# A nanobody against a START-like domain

The nanobody covers a patch of helix and neighbouring strands on a START-like domain-containing protein from Flavobacteriales, where acidic side chains lie beside aromatic and aliphatic ones. All structures and binding outcomes here are computed predictions, and none comes from an experiment.

Target sequence: MAEKQKFHIEYLLKASPEMLYQYVSTPSGLAEWFADSVQSKGNLFTFTWAGSEEKATLIARRRDSLVRFRWEADENDKYFFEIKVEQDELTGDVSLVVTDFAYPEETSDARQLWDNSVTNLRKVIGA

Starting nanobody: QVQLVESGGGLVQPGGSLRLSCAASGSSISRHIVGWYRQAPGEQRESVASMGPDGGTEYADSVKGRFTISRDNAKNTVALQMNSLKPEDTAVYYCHALLKLMRGVLDYWGQGTQVTVSS

Here is the predicted structure of the unmutated complex.
């Protein structure tokens, strides 16, 4: 039986942690870079890509630090995606650390999708 | 991540046939919706044929019965057999692959190959 594998990606960004948190934690912020449109009702977020809707529940958040979502379509509750804002104590560099799950044969595609999305984010924040 | 390269275009007389091929590299396209689009000068790009991962096909009305899309997942290729070609089929033909994932879609385009149907 195929299981999804966890993976991580780190992106260095030229923005404050507080600014990045707004882009990852709000429907309006996510709609600028992550999805074509985003709506929420409580912790239930609805993301739209190319006319197709996918629902996820916000299952954890920490102000100025992270948000974690679980897809409604995932039948196993050990899967999630997480966007964490980190700042290096020594250099002051700010990064977006993505944790996600994908089937082994889809991991390369899933990484490409994150790369595309973060490229959009860089454009939005002027970096 | 997926690179698509078309081949097989050229000049052909009306009523003739051509077979376009699209080679994919980088990743398998077996789970993608694959297709062919075309664009004539001054016109918008239009869908010609598509095939889902389950083998279901769709064709533009203007090409039904004349064109056949196929794919070979083992060779990671897509083909378009074009028969009974008409001058109206003259266009740049583009290979297209689309992968739907939980978190969005990835689509990829080839650079295009010219098909010219002329006496």
């Amino acid at each position: 039986m195929a299981e999804k594998q966890k993976f991580h990606i780190e992106y260095l960004l030229k923005a404050s942690p507080e600014m990045l948190y707004q882009y990852v934690s709000t429907p309006s912020g996510l709609a600028e870079w992550f999805a074509d449109s985003v709506q929420s009702k409580g912790n239930l977020f609805t993301f739209t890509w190319a006319g197709s809707e996918e629902k996820a529940t916000l299952i954890a958040r920490r102000r100025d630090s992270l948000v974690r979502f679980r897809w409604e379509a995932d039948e196993n509750d050990k899967y999630f995606f997480e966007i964490k804002v980190e700042q290096d104590e020594l250099t002051g560099d700010v990064s977006l650390v993505v944790t996600d799950f994908a089937y082994p044969e889809e991991t390369s595609d899933a990484r490409q999708l994150w790369d595309n999305s973060v490229t959009n984010l860089r454009k939005v924040i002027g970096a | 991540q997926v690179q698509l390269v078309e081949s097989g275009g050229g000049l052909v007389q009306p009523g003739g046939s051509l077979r376009l091929s699209c080679a994919a590299s980088g990743s398998s396209i077996s789970r993608h919706i694959v297709g062919w689009y075309r664009q004539a000068p001054g016109e918008q790009r239009e869908s010609v044929a598509s095939m889902g991962p389950d083998g279901g096909t769709e064709y533009a009305d203007s090409v039904k019965g004349r064109f056949t899309i196929s794919r070979d997942n083992a060779k990671n290729t897509v083909a378009l057999q074009m028969n009974s070609l008409k001058p109206e089929d003259t266009a740049v033909y583009y290979c297209h692959a689309l992968l739907k994932l939980m978190r969005g879609v990835l689509d990829y385009w080839g650079q295009g190959t010219q098909v010219t149907v002329s006496s």

Numbering runs sequentially along each chain, without an antibody scheme. Every candidate carries its mutations on the best design so far, initially the starting nanobody.

## CDR1 and CDR3 along the helix

What happens with S to T at position 27, L to D at position 99 and L to Y at position 106?

Predicted binding is reduced. Binder S27 only grazed the target, but L99 lay against target D109, and L106 against target D109, Q112 and L113. The candidate has no reliable pose. An aspartate beside target D109 could be repelled, though the three mutations cannot be separated.

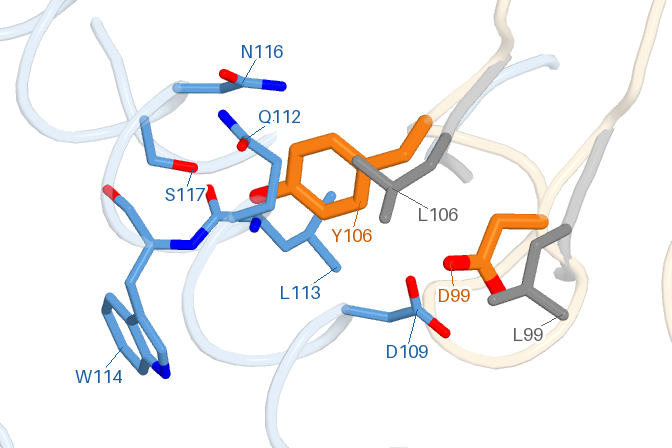
L to Y at position 106 and L to D at position 99 are overlaid on the earlier pose, with old side chains gray, new ones orange and target residues, including D109, Q112 and L113, blue. Each close-up shows one of several predicted models, with close polar atoms joined by dashes; only those that persist from model to model count as bonds in the text.

How do L to N at position 101 and G to M at position 104 fare?

The modelled interaction gets weaker. Binder L101 rested on target E106, D109 and L113, while G104 brushed target W49 and L113. The new contacts are uncertain, but lost nonpolar packing or added bulk could be responsible.

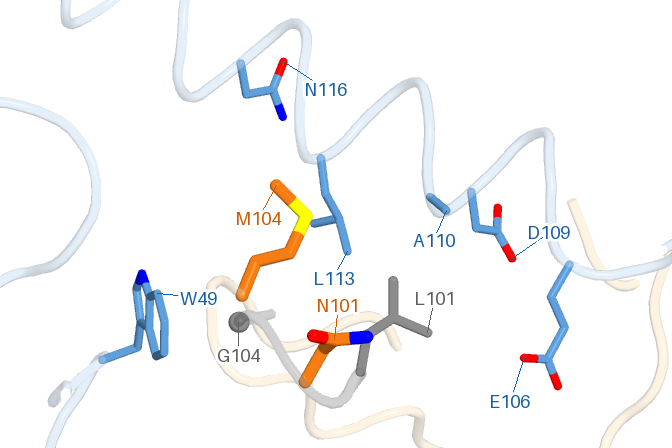
L to N at position 101 and G to M at position 104 appear with target W49, E106, D109 and L113.

What about R to Y at position 31 with M to I at position 102?

This pair is predicted to destabilize the complex. Binder R31 formed salt bridges with target E106 and D109 and a hydrogen bond to the target's E105 backbone, while binder M102 touched target W71 and A73. No dependable pose emerges, but neutral tyrosine cannot replace those salt bridges, which may contribute.

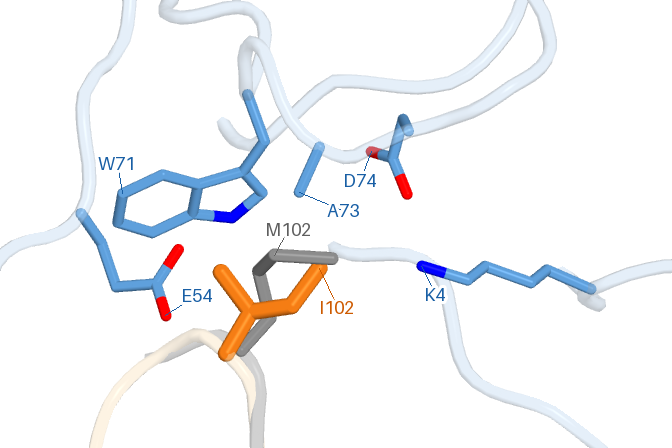
M to I at position 102 is shown with target W71 and A73.

What follows from R to K at position 31, K to R at position 100 and L to G at position 101?

The candidate is inferior by the score, so the starting design stays. Its placement is uncertain, as is the fate of binder K100's hydrogen bond to target S52. Both positive charges survive, making the lost leucine packing a plausible but unproven cause.

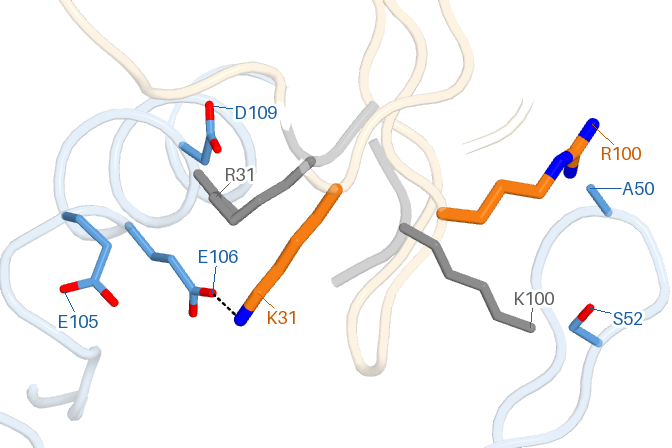
R to K at position 31 and K to R at position 100 appear with target S52, E106 and D109.

## CDR3 at the aromatic patch and strands

What does R to G at position 103 do?

Predicted binding is improved, and this becomes the best design so far. Binder R103 lay against target F34, W49, W71, L113 and W114, hydrogen bonding to target S117 and the L113 backbone. Glycine only skims this patch, so the contacts do not explain the gain. Perhaps burying a large charged group costs more than it returns, or glycine lets the loop relax.

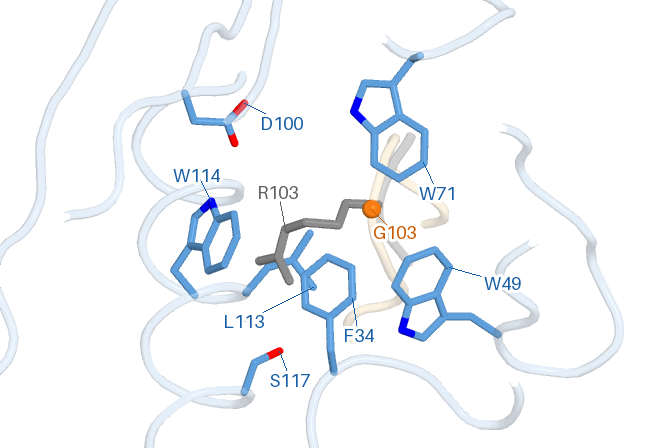
R to G at position 103 is shown with target F34, W49, W71, L113 and W114.

How does the design respond to L to Y at position 101, G to I at position 104 and L to Q at position 106?

The modelled interaction gets much weaker. Two binder leucines that covered the target helix are replaced, and a glycine gains a branched side chain. Without a trustworthy pose, disrupted packing and crowding are only possibilities.

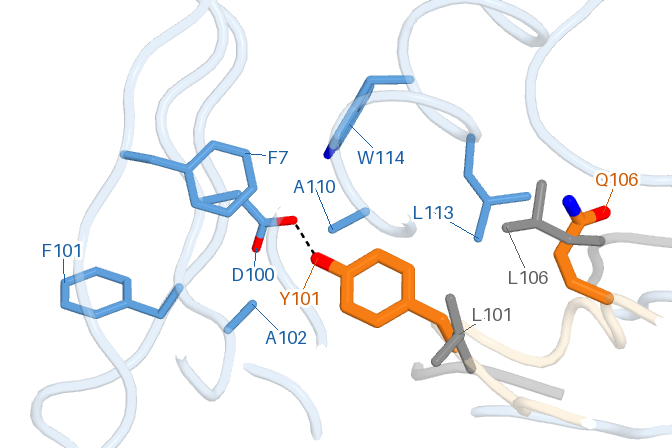
L to Y at position 101 and L to Q at position 106 appear with target A110, L113 and W114.

And G to L at position 104 alone?

It is predicted to be very damaging. Binder G104 had only light contact with target W49 and L113, and the leucine version cannot be placed reliably. The loop probably needs glycine's small size or backbone freedom, consistent with the candidates carrying methionine and isoleucine here.

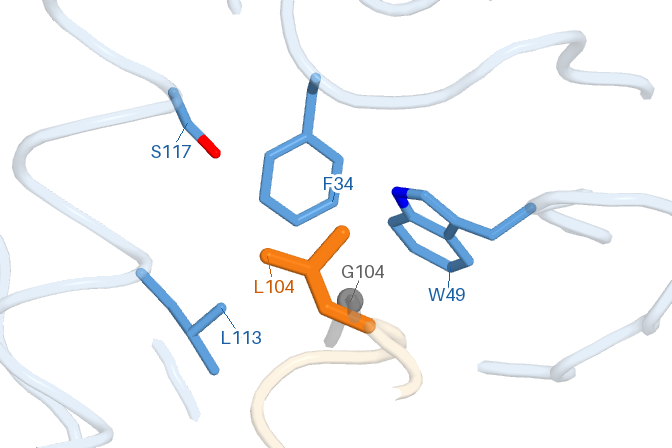
G to L at position 104 is shown with target F34, W49 and L113.

What comes of L to R at position 98 and M to R at position 102?

The pair is predicted to stabilize the complex, and both are carried forward. Binder R102 keeps methionine's contact with target W71 and adds a salt bridge to target E54, despite the like charge of target K4 nearby. The binder's G103 backbone also gains a hydrogen bond to that glutamate. Binder R98 just reaches target A50, where leucine had no lasting contact. The new polar bonds may explain the gain, though neither mutation is tested alone.

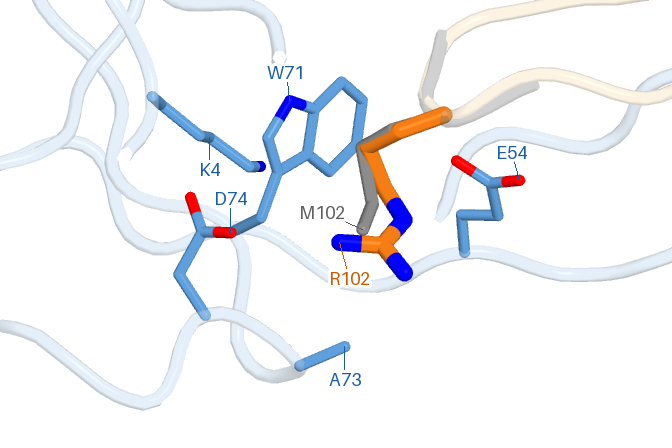
M to R at position 102 is shown with target K4, E54 and W71.

## The CDR1 and CDR2 rim

What is the effect of H to F at position 32?

Predicted binding is essentially unchanged, and the mutation is not kept. Neither ring makes sustained contact with the target.

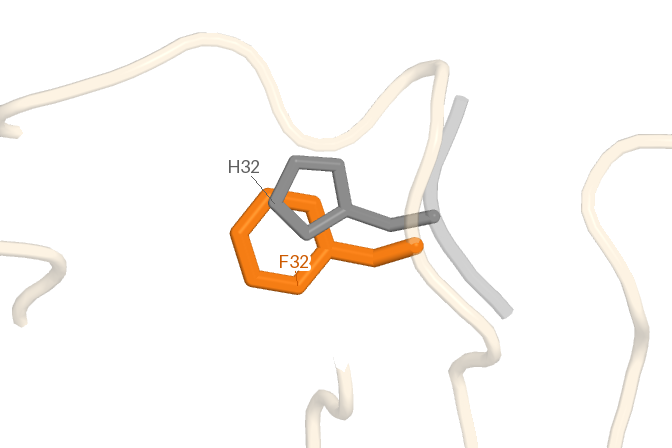
H to F at position 32 is shown, with no target residue near enough to draw.

What if H to F at position 32 comes with G to I at position 56?

The pair is predicted to be tolerated, with no clear gain, and is not kept. Neither position holds a target contact before or after, although binder Q1 now settles against target Q112.

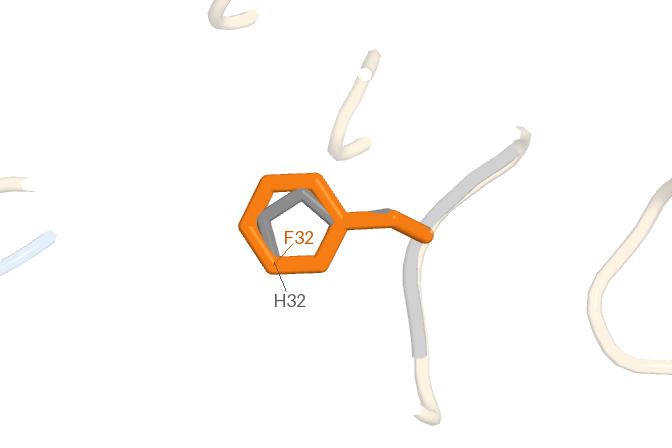
H to F at position 32 appears without target residues, as none is close enough.

## The CDR3 tip and its surroundings

How does G to M at position 103 fare?

Predicted binding is reduced. Methionine nestles against target F34, W49, W71, L113 and W114, and its backbone bonds to target W49 instead of E54. Binder R102 gains packing on target E54, while binder L101 and V105 lose theirs on target E106 and A50, respectively. Even an uncharged side chain here seems to disturb the loop's fit.

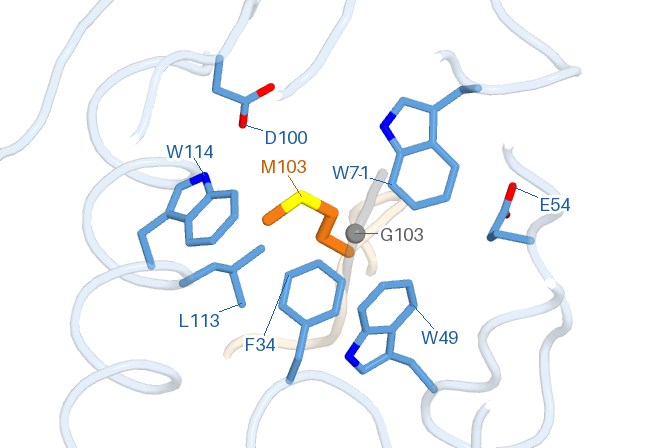
G to M at position 103 is shown with target W49, E54, W71 and W114.

What do S to G at position 27, H to F at position 32 and D to E at position 107 do together?

They are predicted to be advantageous, and all three join the best design so far. Binder F32 now grazes target D109, while positions 27 and 107 still lack steady contacts. Binder R31 gains a salt bridge to target D109 and a hydrogen bond to the target's E105 backbone, and binder Q1 meets target Q112. Binder L101 and V105 lose their packing on target E106 and A50. The benefit may be indirect, through better seating of CDR1, and no single mutation can claim it.

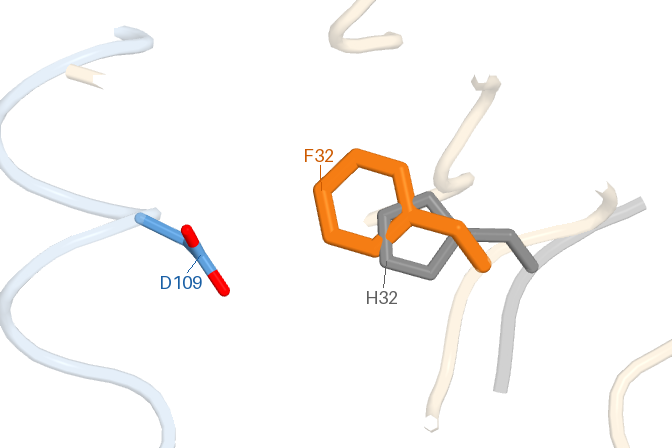
H to F at position 32 is shown with target D109.

What about V to I at position 105 with L to P at position 106?

The candidate is far inferior by the score. Isoleucine loses valine's light touch on target W49 and L113, and proline keeps target D109 and L113 but loses Q112. The pose shifts, and binder R31 gives up its bonds to target E105 and D109. New contacts, including a hydrogen bond from binder Y108 to target D109, apparently do not compensate. Proline's constrained backbone may reshape the loop.

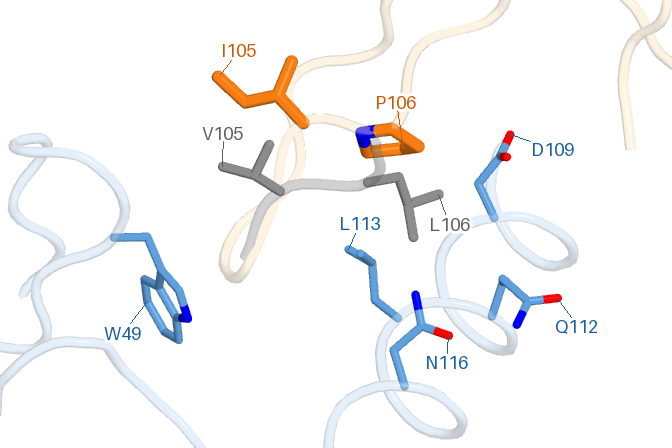
L to P at position 106 and V to I at position 105 appear with target W49, D109, Q112 and L113.

What happens with R to M at position 102 and G to R at position 103?

The modelled interaction gets weaker. Binder M102 still touches target W71, and binder R103 recovers its original contacts in the aromatic patch. However, both positions lose their bonds to target E54, suggesting that these are worth more than filling the patch.

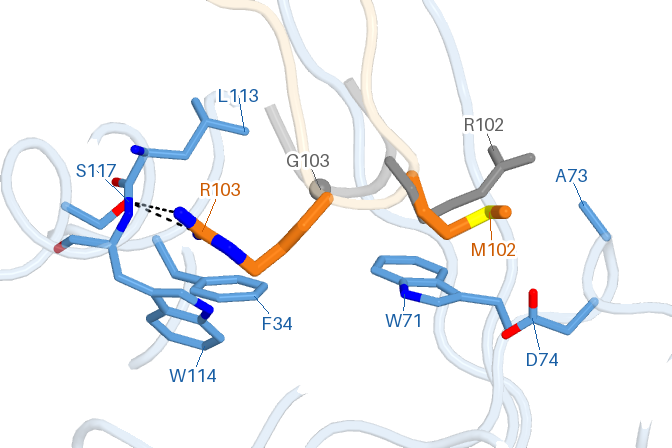
G to R at position 103 and R to M at position 102 appear with target F34, W71, L113 and W114.

And G to D at position 103?

Predicted binding is sharply reduced. Aspartate lies against target W49, W71 and L113, close to the negative target D100. Glycine's backbone bond to target E54 disappears, as do the salt bridges to it from binder K100 and R102. Charge burial and repulsion probably add to the cost of a side chain here.

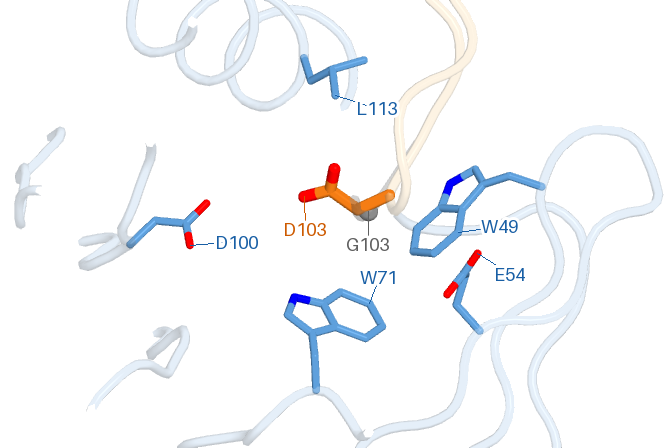
G to D at position 103 is shown with target W49, E54, W71 and D100.

What does L to D at position 101 do?

It is predicted to destabilize the complex severely. Binder L101 lay against target D109 and L113, and its replacement yields no credible pose. Aspartate likely sacrifices nonpolar packing while bringing negative charge to an acidic helix.

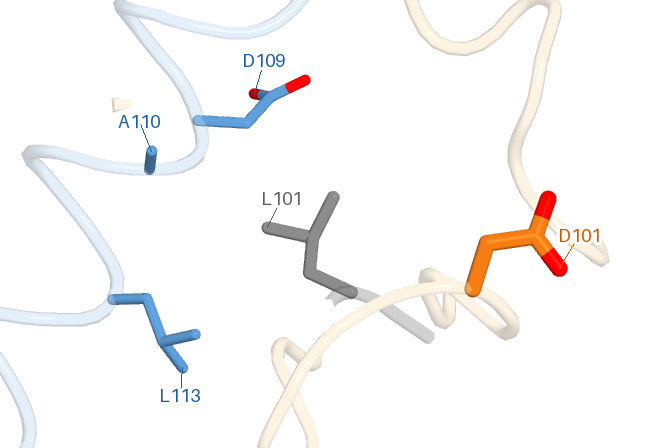
L to D at position 101 is overlaid on the earlier pose, with target D109, A110 and L113.

How do R to L at position 102 and L to E at position 106 fare?

Together they are predicted to be highly damaging. Leucine cannot reproduce binder R102's salt bridge to target E54, and glutamate puts a charge where binder L106 covered target D109, Q112 and L113. Either could matter, and the new pose is unresolved.

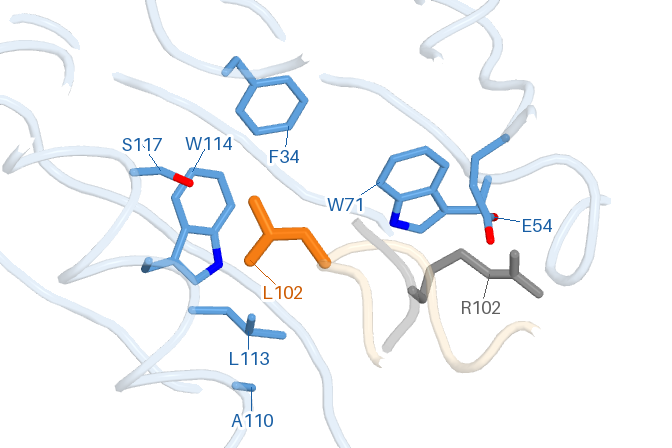
R to L at position 102 is shown with target E54 and W71.

What follows from G to R at position 103 with E to D at position 107?

Predicted binding is reduced. Arginine occupies the aromatic patch and hydrogen bonds to target S117 and the backbones of W49, A110 and L113, but the backbone bond to target E54 is lost. Binder position 107 has no stable contact either way, so arginine is the likelier cause.

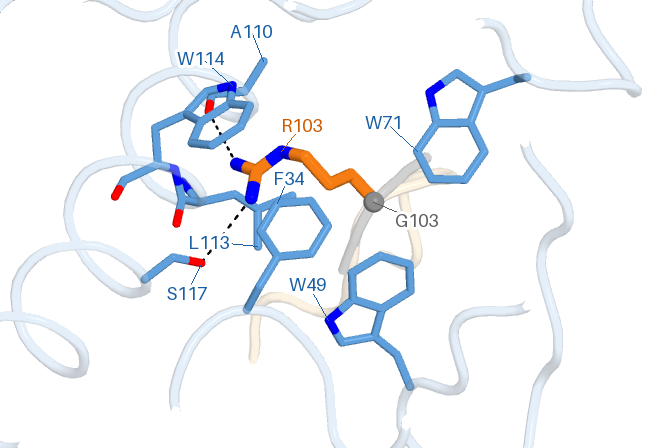
G to R at position 103 is shown with target W49, W71, A110, L113 and S117.

## The whole interface

The overall best design carries G27, F32, R98, R102, G103 and E107. Its predicted binding is far better than that of the start, with moderate confidence in the modelled interface.

Its sequence: QVQLVESGGGLVQPGGSLRLSCAASGGSISRFIVGWYRQAPGEQRESVASMGPDGGTEYADSVKGRFTISRDNAKNTVALQMNSLKPEDTAVYYCHARLKLRGGVLEYWGQGTQVTVSS

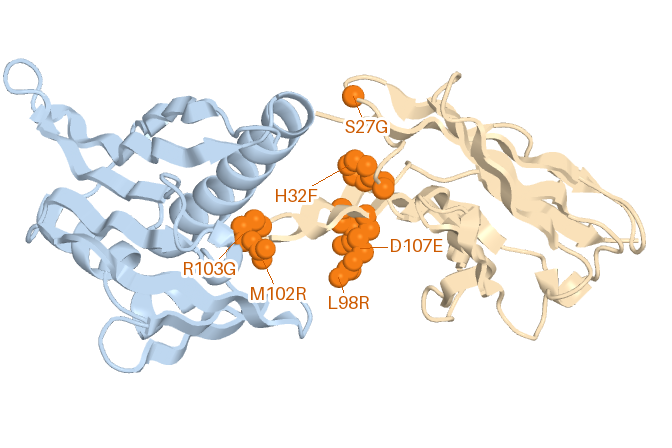
The final complex shows the target in pale blue and the binder in pale orange, with side chains that differ from the start as orange spheres.

The predictions favor positive side chains facing two acidic sites: binder R31 at target E106 and D109, and binder K100 and R102 at target E54, with R102 also resting on target W71. They favor keeping the binder's leucines at 99, 101 and 106 against the helix around target D109 and L113, although only 101 is tested alone.

At binder positions 103 and 104, they favor glycine over every alternative tried. They argue against acidic residues at the leucine positions or 103, bulk at 104, and possibly proline at 106. Filling the target's aromatic patch from position 103 adds contacts but gives weaker predicted binding.